The starting design is a 74-residue minibinder that rests mainly its third and fourth helices against a loop-rich surface of bacterial orotate phosphoribosyltransferase.

Target: MSAETSRSELAKQIFEASSLTGEFVLRSGQVSHQYFDKYRFEGKPEILRPLAKEMASLLPAGTEIVAGLELGGVPLVTAISLETGLPAAFIRKEAKTYGTCKAIEGQDVGGRKVTFIEDVITTGGAVSDAYKLATEEGALVLAVVCALWRGDGDPAIASEPSLPVFPAFRREDLVG

Starting design: QRIYRILLDPRPGENIPGAEVIRSLRELGEESAEAALAIQKKLFALAAAGEIEITFTDEDRAELQRLLRELRAQ

Co-folded model of the target and the binder:
């Protein structure tokens, strides 16, 4: 029974679900009367399913594993894995200090072509850390696919080497 | 070694067997684990960008995993 959701309709739904008005104390200590809560769109199945389809269409050819970054990338990568049939991996922010001490769960990534999945990218620091960890395990990291790019300039991760970013949406797509 | 030439002058459409990459990295790692890991990172970045292709068999992937763990342990 689900109807095909256009990209512009999906952008509107993400904005409406995630944009909050009120009084919010930002990390800087400043008060803002608007706030973007990314988890509100990830928790809505009527948004998550078409978003996963949109993001799956951006995967580089040859992707063998989709790897979701903790935490917001995990629901998305799971939905994309179900949509595509590709195996999913899950990347911790910090490696365990016990057991296997693994930072990359779910799949062995060595010699495999991996595309990262993220929800919102602002600075890309978490992606840069994940890229280092995956490369140390021998992964061939092709790109990042994200739901929303909120960084400055053209989408890319300023790592060495630079890592391409393919966003489903940019900041301007969500201006209502 | 072929991997050094690839790093300096990658050629479109060039394919290198994963077993050859592993052998070259192991030889380099006997001299310097740090250098082998740095070269691995650069080489795999070229392959990820599509500038070369590395063909891994399942046996190669298992051997790669073992090699990288050994190099990191040094």
């Amino acid at each position: 029974m689900s109807a095909e959701t256009s990209r512009s309709e999906l952008a509107k739904q993400i904005f409406e679900a995630s944009s909050l008005t009120g009084e919010f104390v930002l990390r800087s200590g400043q008060v803002s009367h608007q706030y973007f809560d990314k988890y509100r769109f990830e928790g809505k199945p009527e948004i998550l399913r078409p978003l996963a389809k949109e993001m799956a269409s951006l995967l580089p050819a040859g992707t063998e594993i989709v790897a979701g970054l903790e935490l917001g990338g995990v629901p998305l990568v799971t939905a994309i894995s179900l949509e595509t049939g590709l195996p999913a991996a899950f990347i911790r922010k910090e490696a365990k200090t016990y057991g296997t001490c693994k930072a990359i769960e779910g799949q062995d990534v060595g010699g495999r072509k991996v595309t990262f999945i993220e929800d919102v990218i602002t600075t890309g620091g978490a992606v840069s850390d994940a890229y280092k960890l995956a490369t140390e395990e021998g992964a061939l990291v092709l790109a990042v696919v994200c739901a929303l790019w909120r960084g400055d300039g053209d989408p890319a991760i300023a790592s060495e080497p630079s890592l391409p970013v393919f966003p489903a949406f940019r900041r301007e797509d969500l201006v209502g | 070694q072929r991997i050094y030439r690839i790093l300096l002058d990658p050629r479109p459409g060039e394919n290198i067997p994963g077993a050859e990459v592993i052998r070259s990295l192991r030889e380099l790692g006997e001299e310097s684990a740090e250098a082998a890991l740095a070269i691995q990172k650069k080489l795999f970045a070229l392959a990820a960008a599509g500038e070369i292709e590395i063909t891994f068999t399942d046996e190669d992937r298992a051997e790669l995993q073992r090699l990288l763990r050994e190099l990191r342990a040094q």

On binder helix 3, F44 and A48 lie against target L140. On helix 4, R61 and L64 cover target G111 and G110. Binder E53, D58 and R72 form salt bridges with target K113, R112 and E137, respectively. All structures and outcomes here are computed predictions, untested by experiment. Each trial alters the best design so far, called the parent sequence.

Problem: What does the replacement L68H do in helix 4?

Solution: Predicted affinity is far lower. Leucine only grazes target E136, E137 and G138. Histidine sits closer against E137, but binder R61 and R72 lose their hydrogen bonds to the target backbone, which may outweigh that gain.

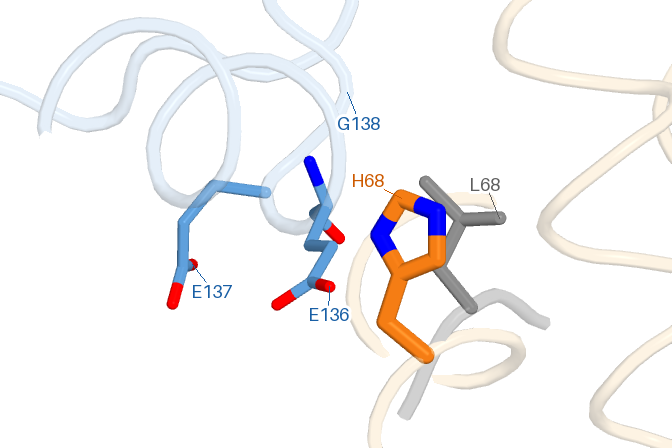
L68H beside target E136, E137 and G138, with the old side chain gray, the new one orange and target residues blue. Here and below, any dashes link polar atoms that lie close in one sampled model; the discussion ignores those that don't recur across predictions.

Problem: How does R61D, also in helix 4, fare?

Solution: It is predicted to impair binding severely. Arginine pairs with target E64 and hydrogen-bonds to the target's G111 backbone. The variant has no reliable placement, perhaps because aspartate is shorter and would repel E64.

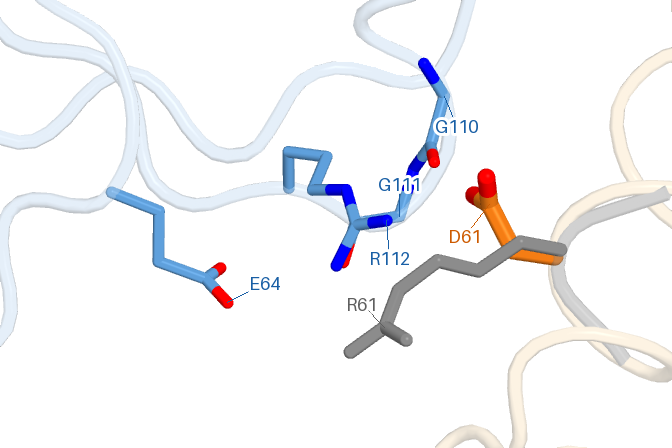
R61D overlaid on the parent pose, near target E64, G111 and R112.

Problem: What about R61V together with L64N?

Solution: The pair is predicted to bind far more weakly, with no dependable pose. Valine cannot reproduce arginine's polar contacts, and asparagine puts a polar group where leucine covers target G110. Either could be responsible.

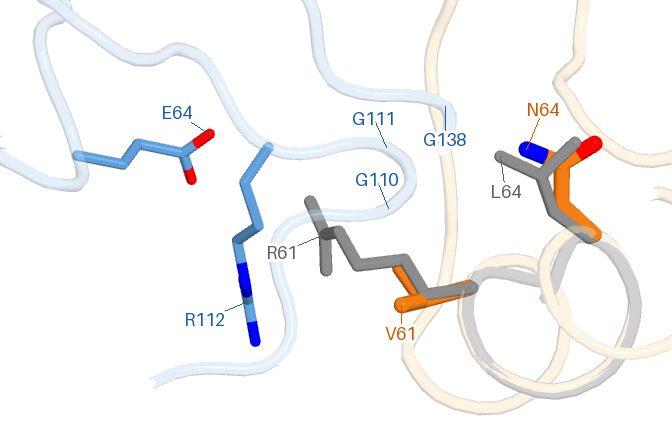
R61V and L64N overlaid on the parent pose, near target E64, G110 and G111.

Problem: What happens with Q40E in helix 3 and L68E in helix 4?

Solution: Predicted affinity falls sharply. Both original residues brush the target's T135 to G138 stretch. The variant's placement is uncertain, but two added negative charges may be unwelcome near target E136 and E137.

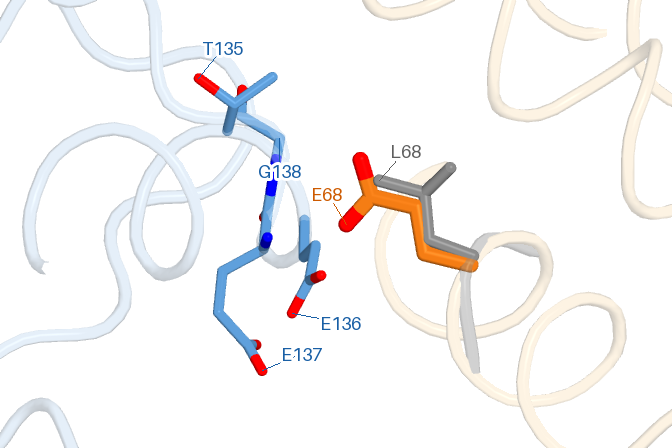
L68E overlaid on the parent pose, beside target T135 to G138.

Problem: How does helix 3 take A48K?

Solution: This replacement is predicted to be highly damaging. Alanine's methyl group fits against target L140. Lysine yields no trustworthy pose, suggesting little room for a long, charged side chain.

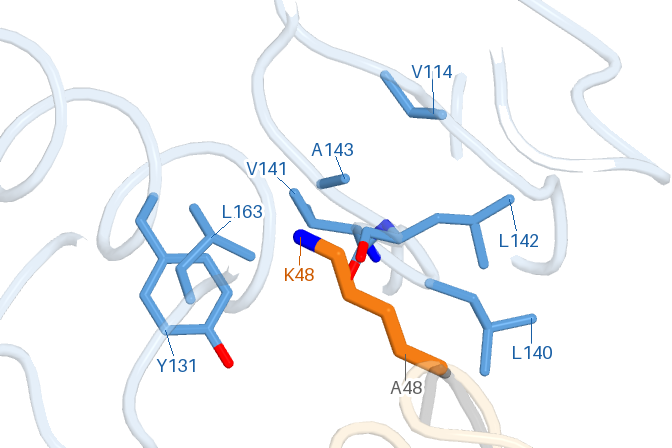
A48K overlaid on the parent pose, near target L140, V141 and L142.

Problem: What follows from L68I and R72K in helix 4?

Solution: The variant is predicted to bind much more weakly. Isoleucine keeps leucine's light contacts. Lysine retains the hydrogen bond to the target's E136 backbone but loses arginine's salt bridge with E137. That loss may matter, though neither replacement is tested alone.

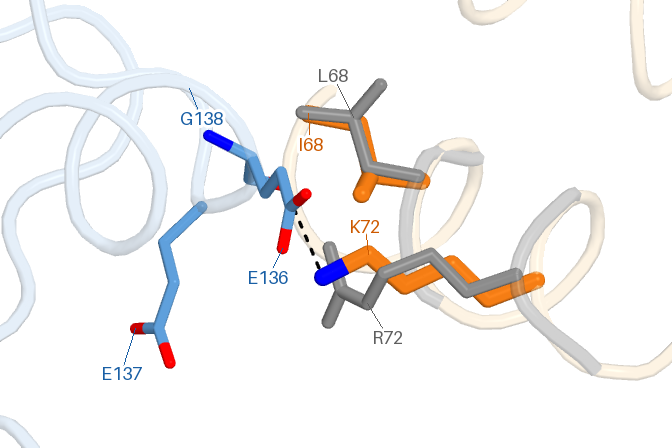
L68I and R72K beside target E136, E137 and G138.

Problem: Does A47S in helix 3 make a difference?

Solution: Predicted affinity is lower. Alanine and serine both just skim target L140, so the contacts do not explain the decline.

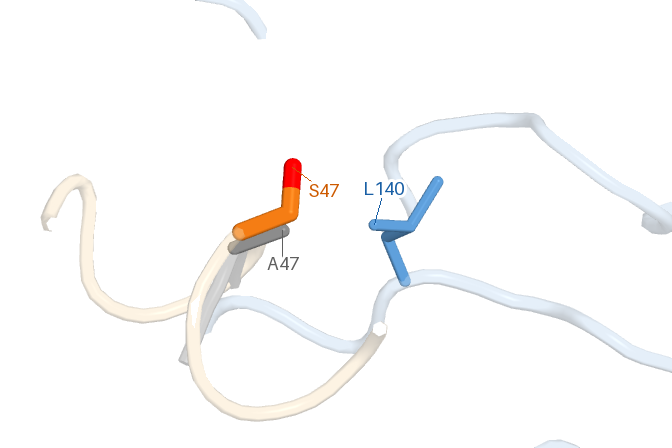
A47S beside target L140.

Problem: What does F56P do in the loop before helix 4?

Solution: It is predicted to impair binding greatly. Phenylalanine rests on target G111, where the lack of a side chain leaves backbone accessible. Proline removes the aromatic ring and constrains the loop, either of which could explain why no convincing pose emerges.

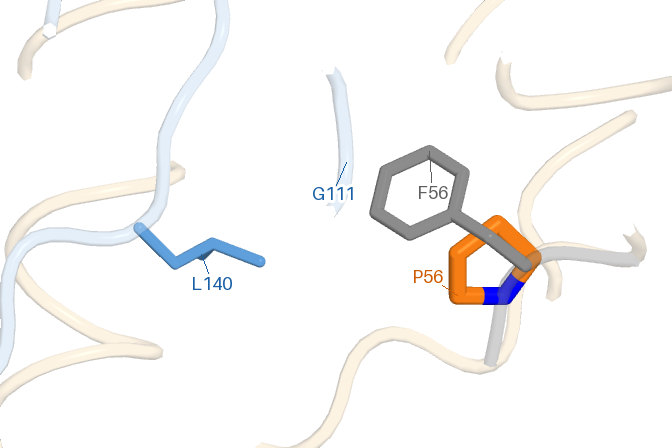
F56P overlaid on the parent pose, near target G111 and L140.

Problem: How do Q65N and L68K fare in helix 4?

Solution: Predicted affinity drops steeply, and the pose is uncertain. Glutamine hydrogen-bonds to target D108, which the shorter asparagine may not reach. Lysine replaces a lightly touching leucine near target E136 and E137, but any attraction it offers fails to rescue the pair.

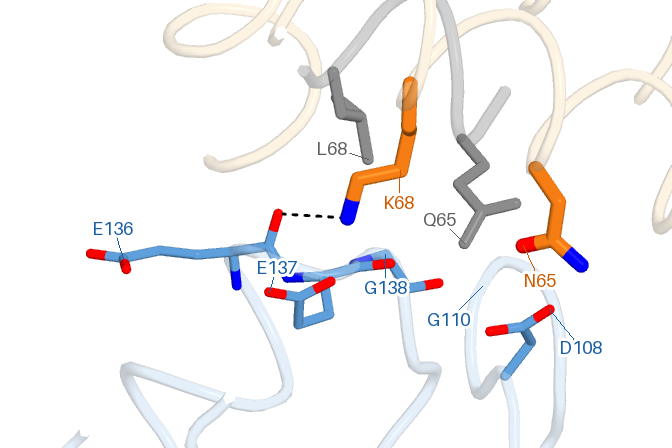
Q65N and L68K with target D108, E136 and E137.

Problem: What is the effect of F44L in helix 3?

Solution: The design is predicted to bind more weakly. Leucine still meets target G138 and L140, and binder A47, R61 and Q65 gain contacts. However, binder K41 leaves target T135 and binder L64 leaves target G110. The larger ring may seat the helices better.

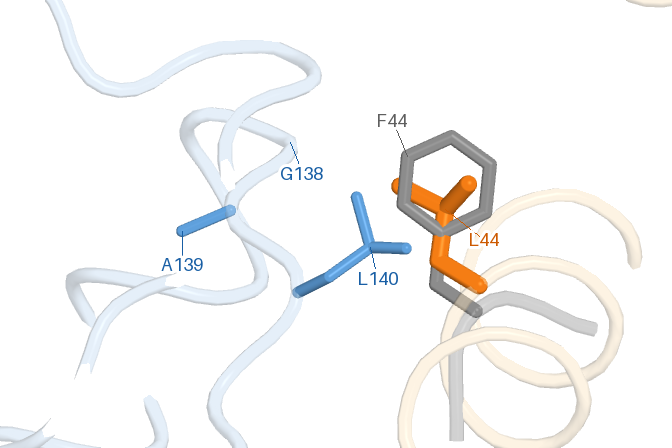
F44L against target G138, A139 and L140.

Problem: What does A48D do in the same helix?

Solution: Predicted affinity is much lower. Alanine's nonpolar contact with target L140 gives way to an unresolved pose. Both charges now fare badly here, pointing to crowding or the cost of burying a charge.

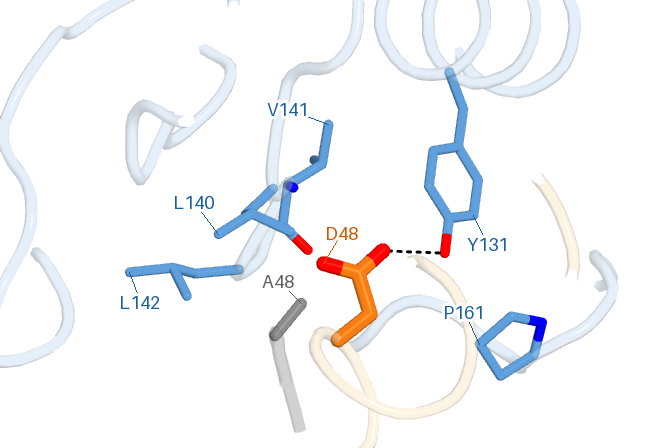
A48D near target L140, V141 and L142.

Problem: How does helix 4 respond to L64R?

Solution: The change is predicted to be very damaging. Where leucine covers target G110, arginine forms a salt bridge with target D108 and hydrogen-bonds to the E137 backbone. The binder shifts, gaining some contacts but separating its F44, A45 and E53 from target L140, P161 and K113. The new interactions apparently cannot repay those losses.

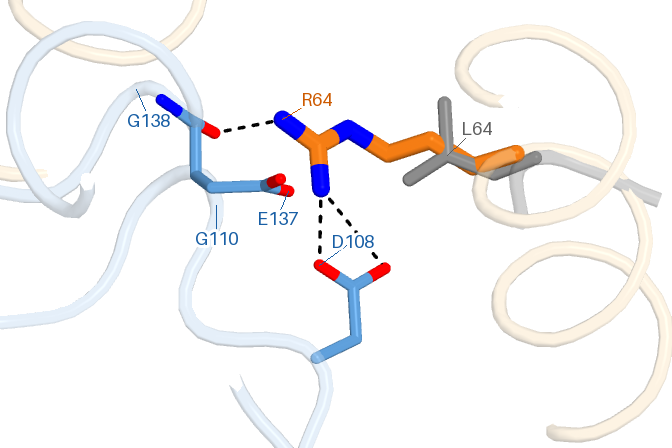
L64R near target D108, G110 and E137, with the old binder overlaid on the new pose.

Problem: What comes of K41Y in helix 3?

Solution: This variant is predicted to bind more tightly and becomes the parent sequence. Lysine leans only on target T135, whereas tyrosine spans K132, T135 and E136, its broad ring plausibly covering that helix better. Binder A48 and L68 also settle against target V141 and E137, respectively.

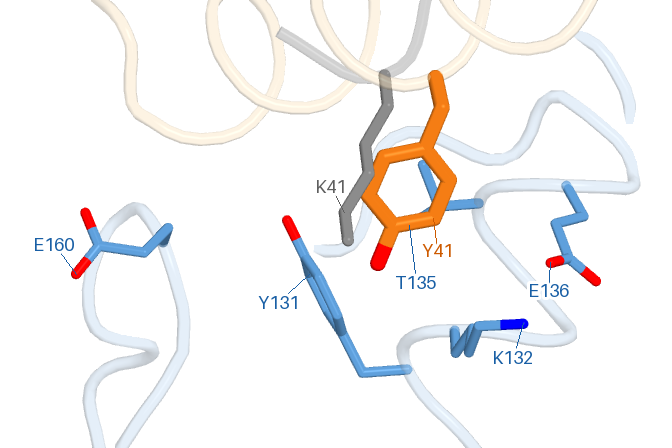
K41Y beside target K132, T135 and E136.

Problem: What about F56Q in the loop with D58Y in helix 4?

Solution: Together they are predicted to weaken binding drastically, leaving no reliable pose. They remove both the ring lying on target G111 and the charge paired with target R112, so the cost of each is unknown.

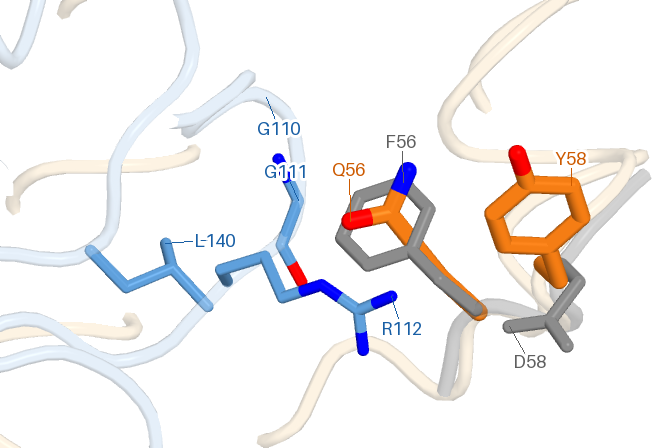
F56Q and D58Y overlaid on the parent pose, near target G111 and R112.

Problem: How do E51Q, in a loop, and R72K, in helix 4, fare together?

Solution: They are predicted to be advantageous, and both join the parent sequence. Binder position 51 makes no steady target contact before or after. Lysine keeps arginine's hydrogen bond to the target's E136 backbone and, this time, the salt bridge with E137. These unchanged contacts leave the gain unexplained, and neither replacement can take sole credit.

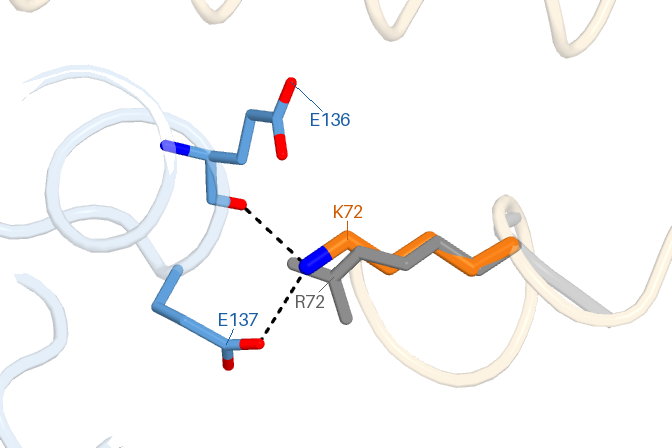
R72K beside target E136 and E137.

Problem: What does A48G do in helix 3?

Solution: It is predicted to improve binding and is carried forward. Alanine presses on target L140 and V141, while glycine only grazes them and L142. Together with the lysine and aspartate results, this suggests a tight spot where less bulk lets the helix settle.

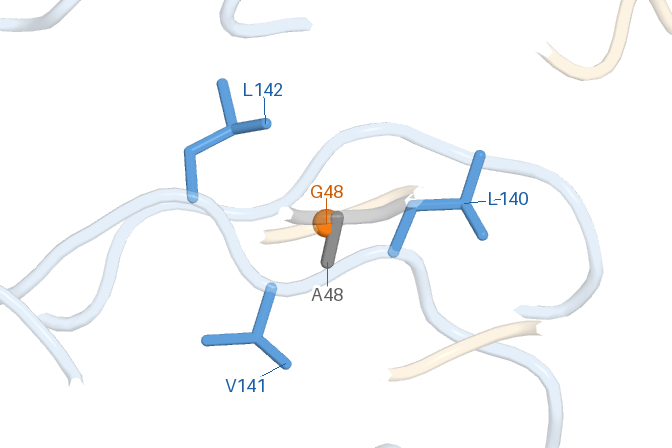
A48G beside target L140, V141 and L142.

The best design overall carries K41Y, A48G, E51Q and R72K. Its modelled interface is confident, and its predicted affinity is far higher than the starting design's.

Final design: QRIYRILLDPRPGENIPGAEVIRSLRELGEESAEAALAIQYKLFALAGAGQIEITFTDEDRAELQRLLRELKAQ

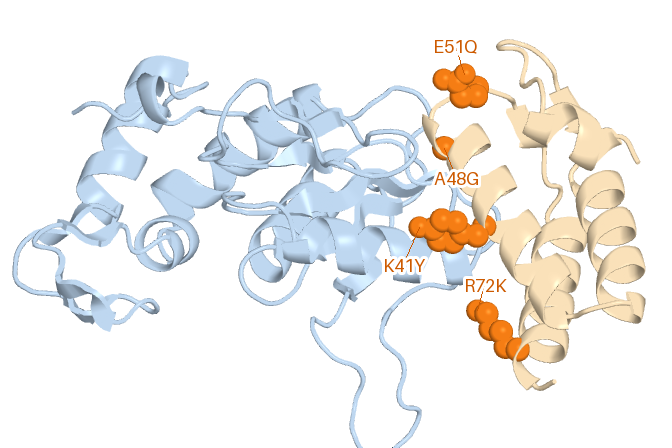
The final complex, with the target pale blue, the binder pale orange and side chains that differ from the start as orange spheres.

On binder helix 3, the predictions favor aromatic rings at 41, across target K132, T135 and E136, and at 44, over target G138 and L140. They prefer glycine at 48 and alanine over serine at 47. Further along, they favor keeping F56, R61 and L64 against the target's G110 to R112 loop, and leucine at 68, although some of that evidence comes from paired replacements.

Polar contacts complete the favored interface: acidic binder residues at 53 and 58 face target K113 and R112, glutamine at 65 reaches target D108, and a positive side chain at 72 pairs with target E137. The predictions argue against bulk or charge at 48, proline at 56, aspartate at 61, histidine at 68, and an arginine at 64 that gains a salt bridge while displacing the binder.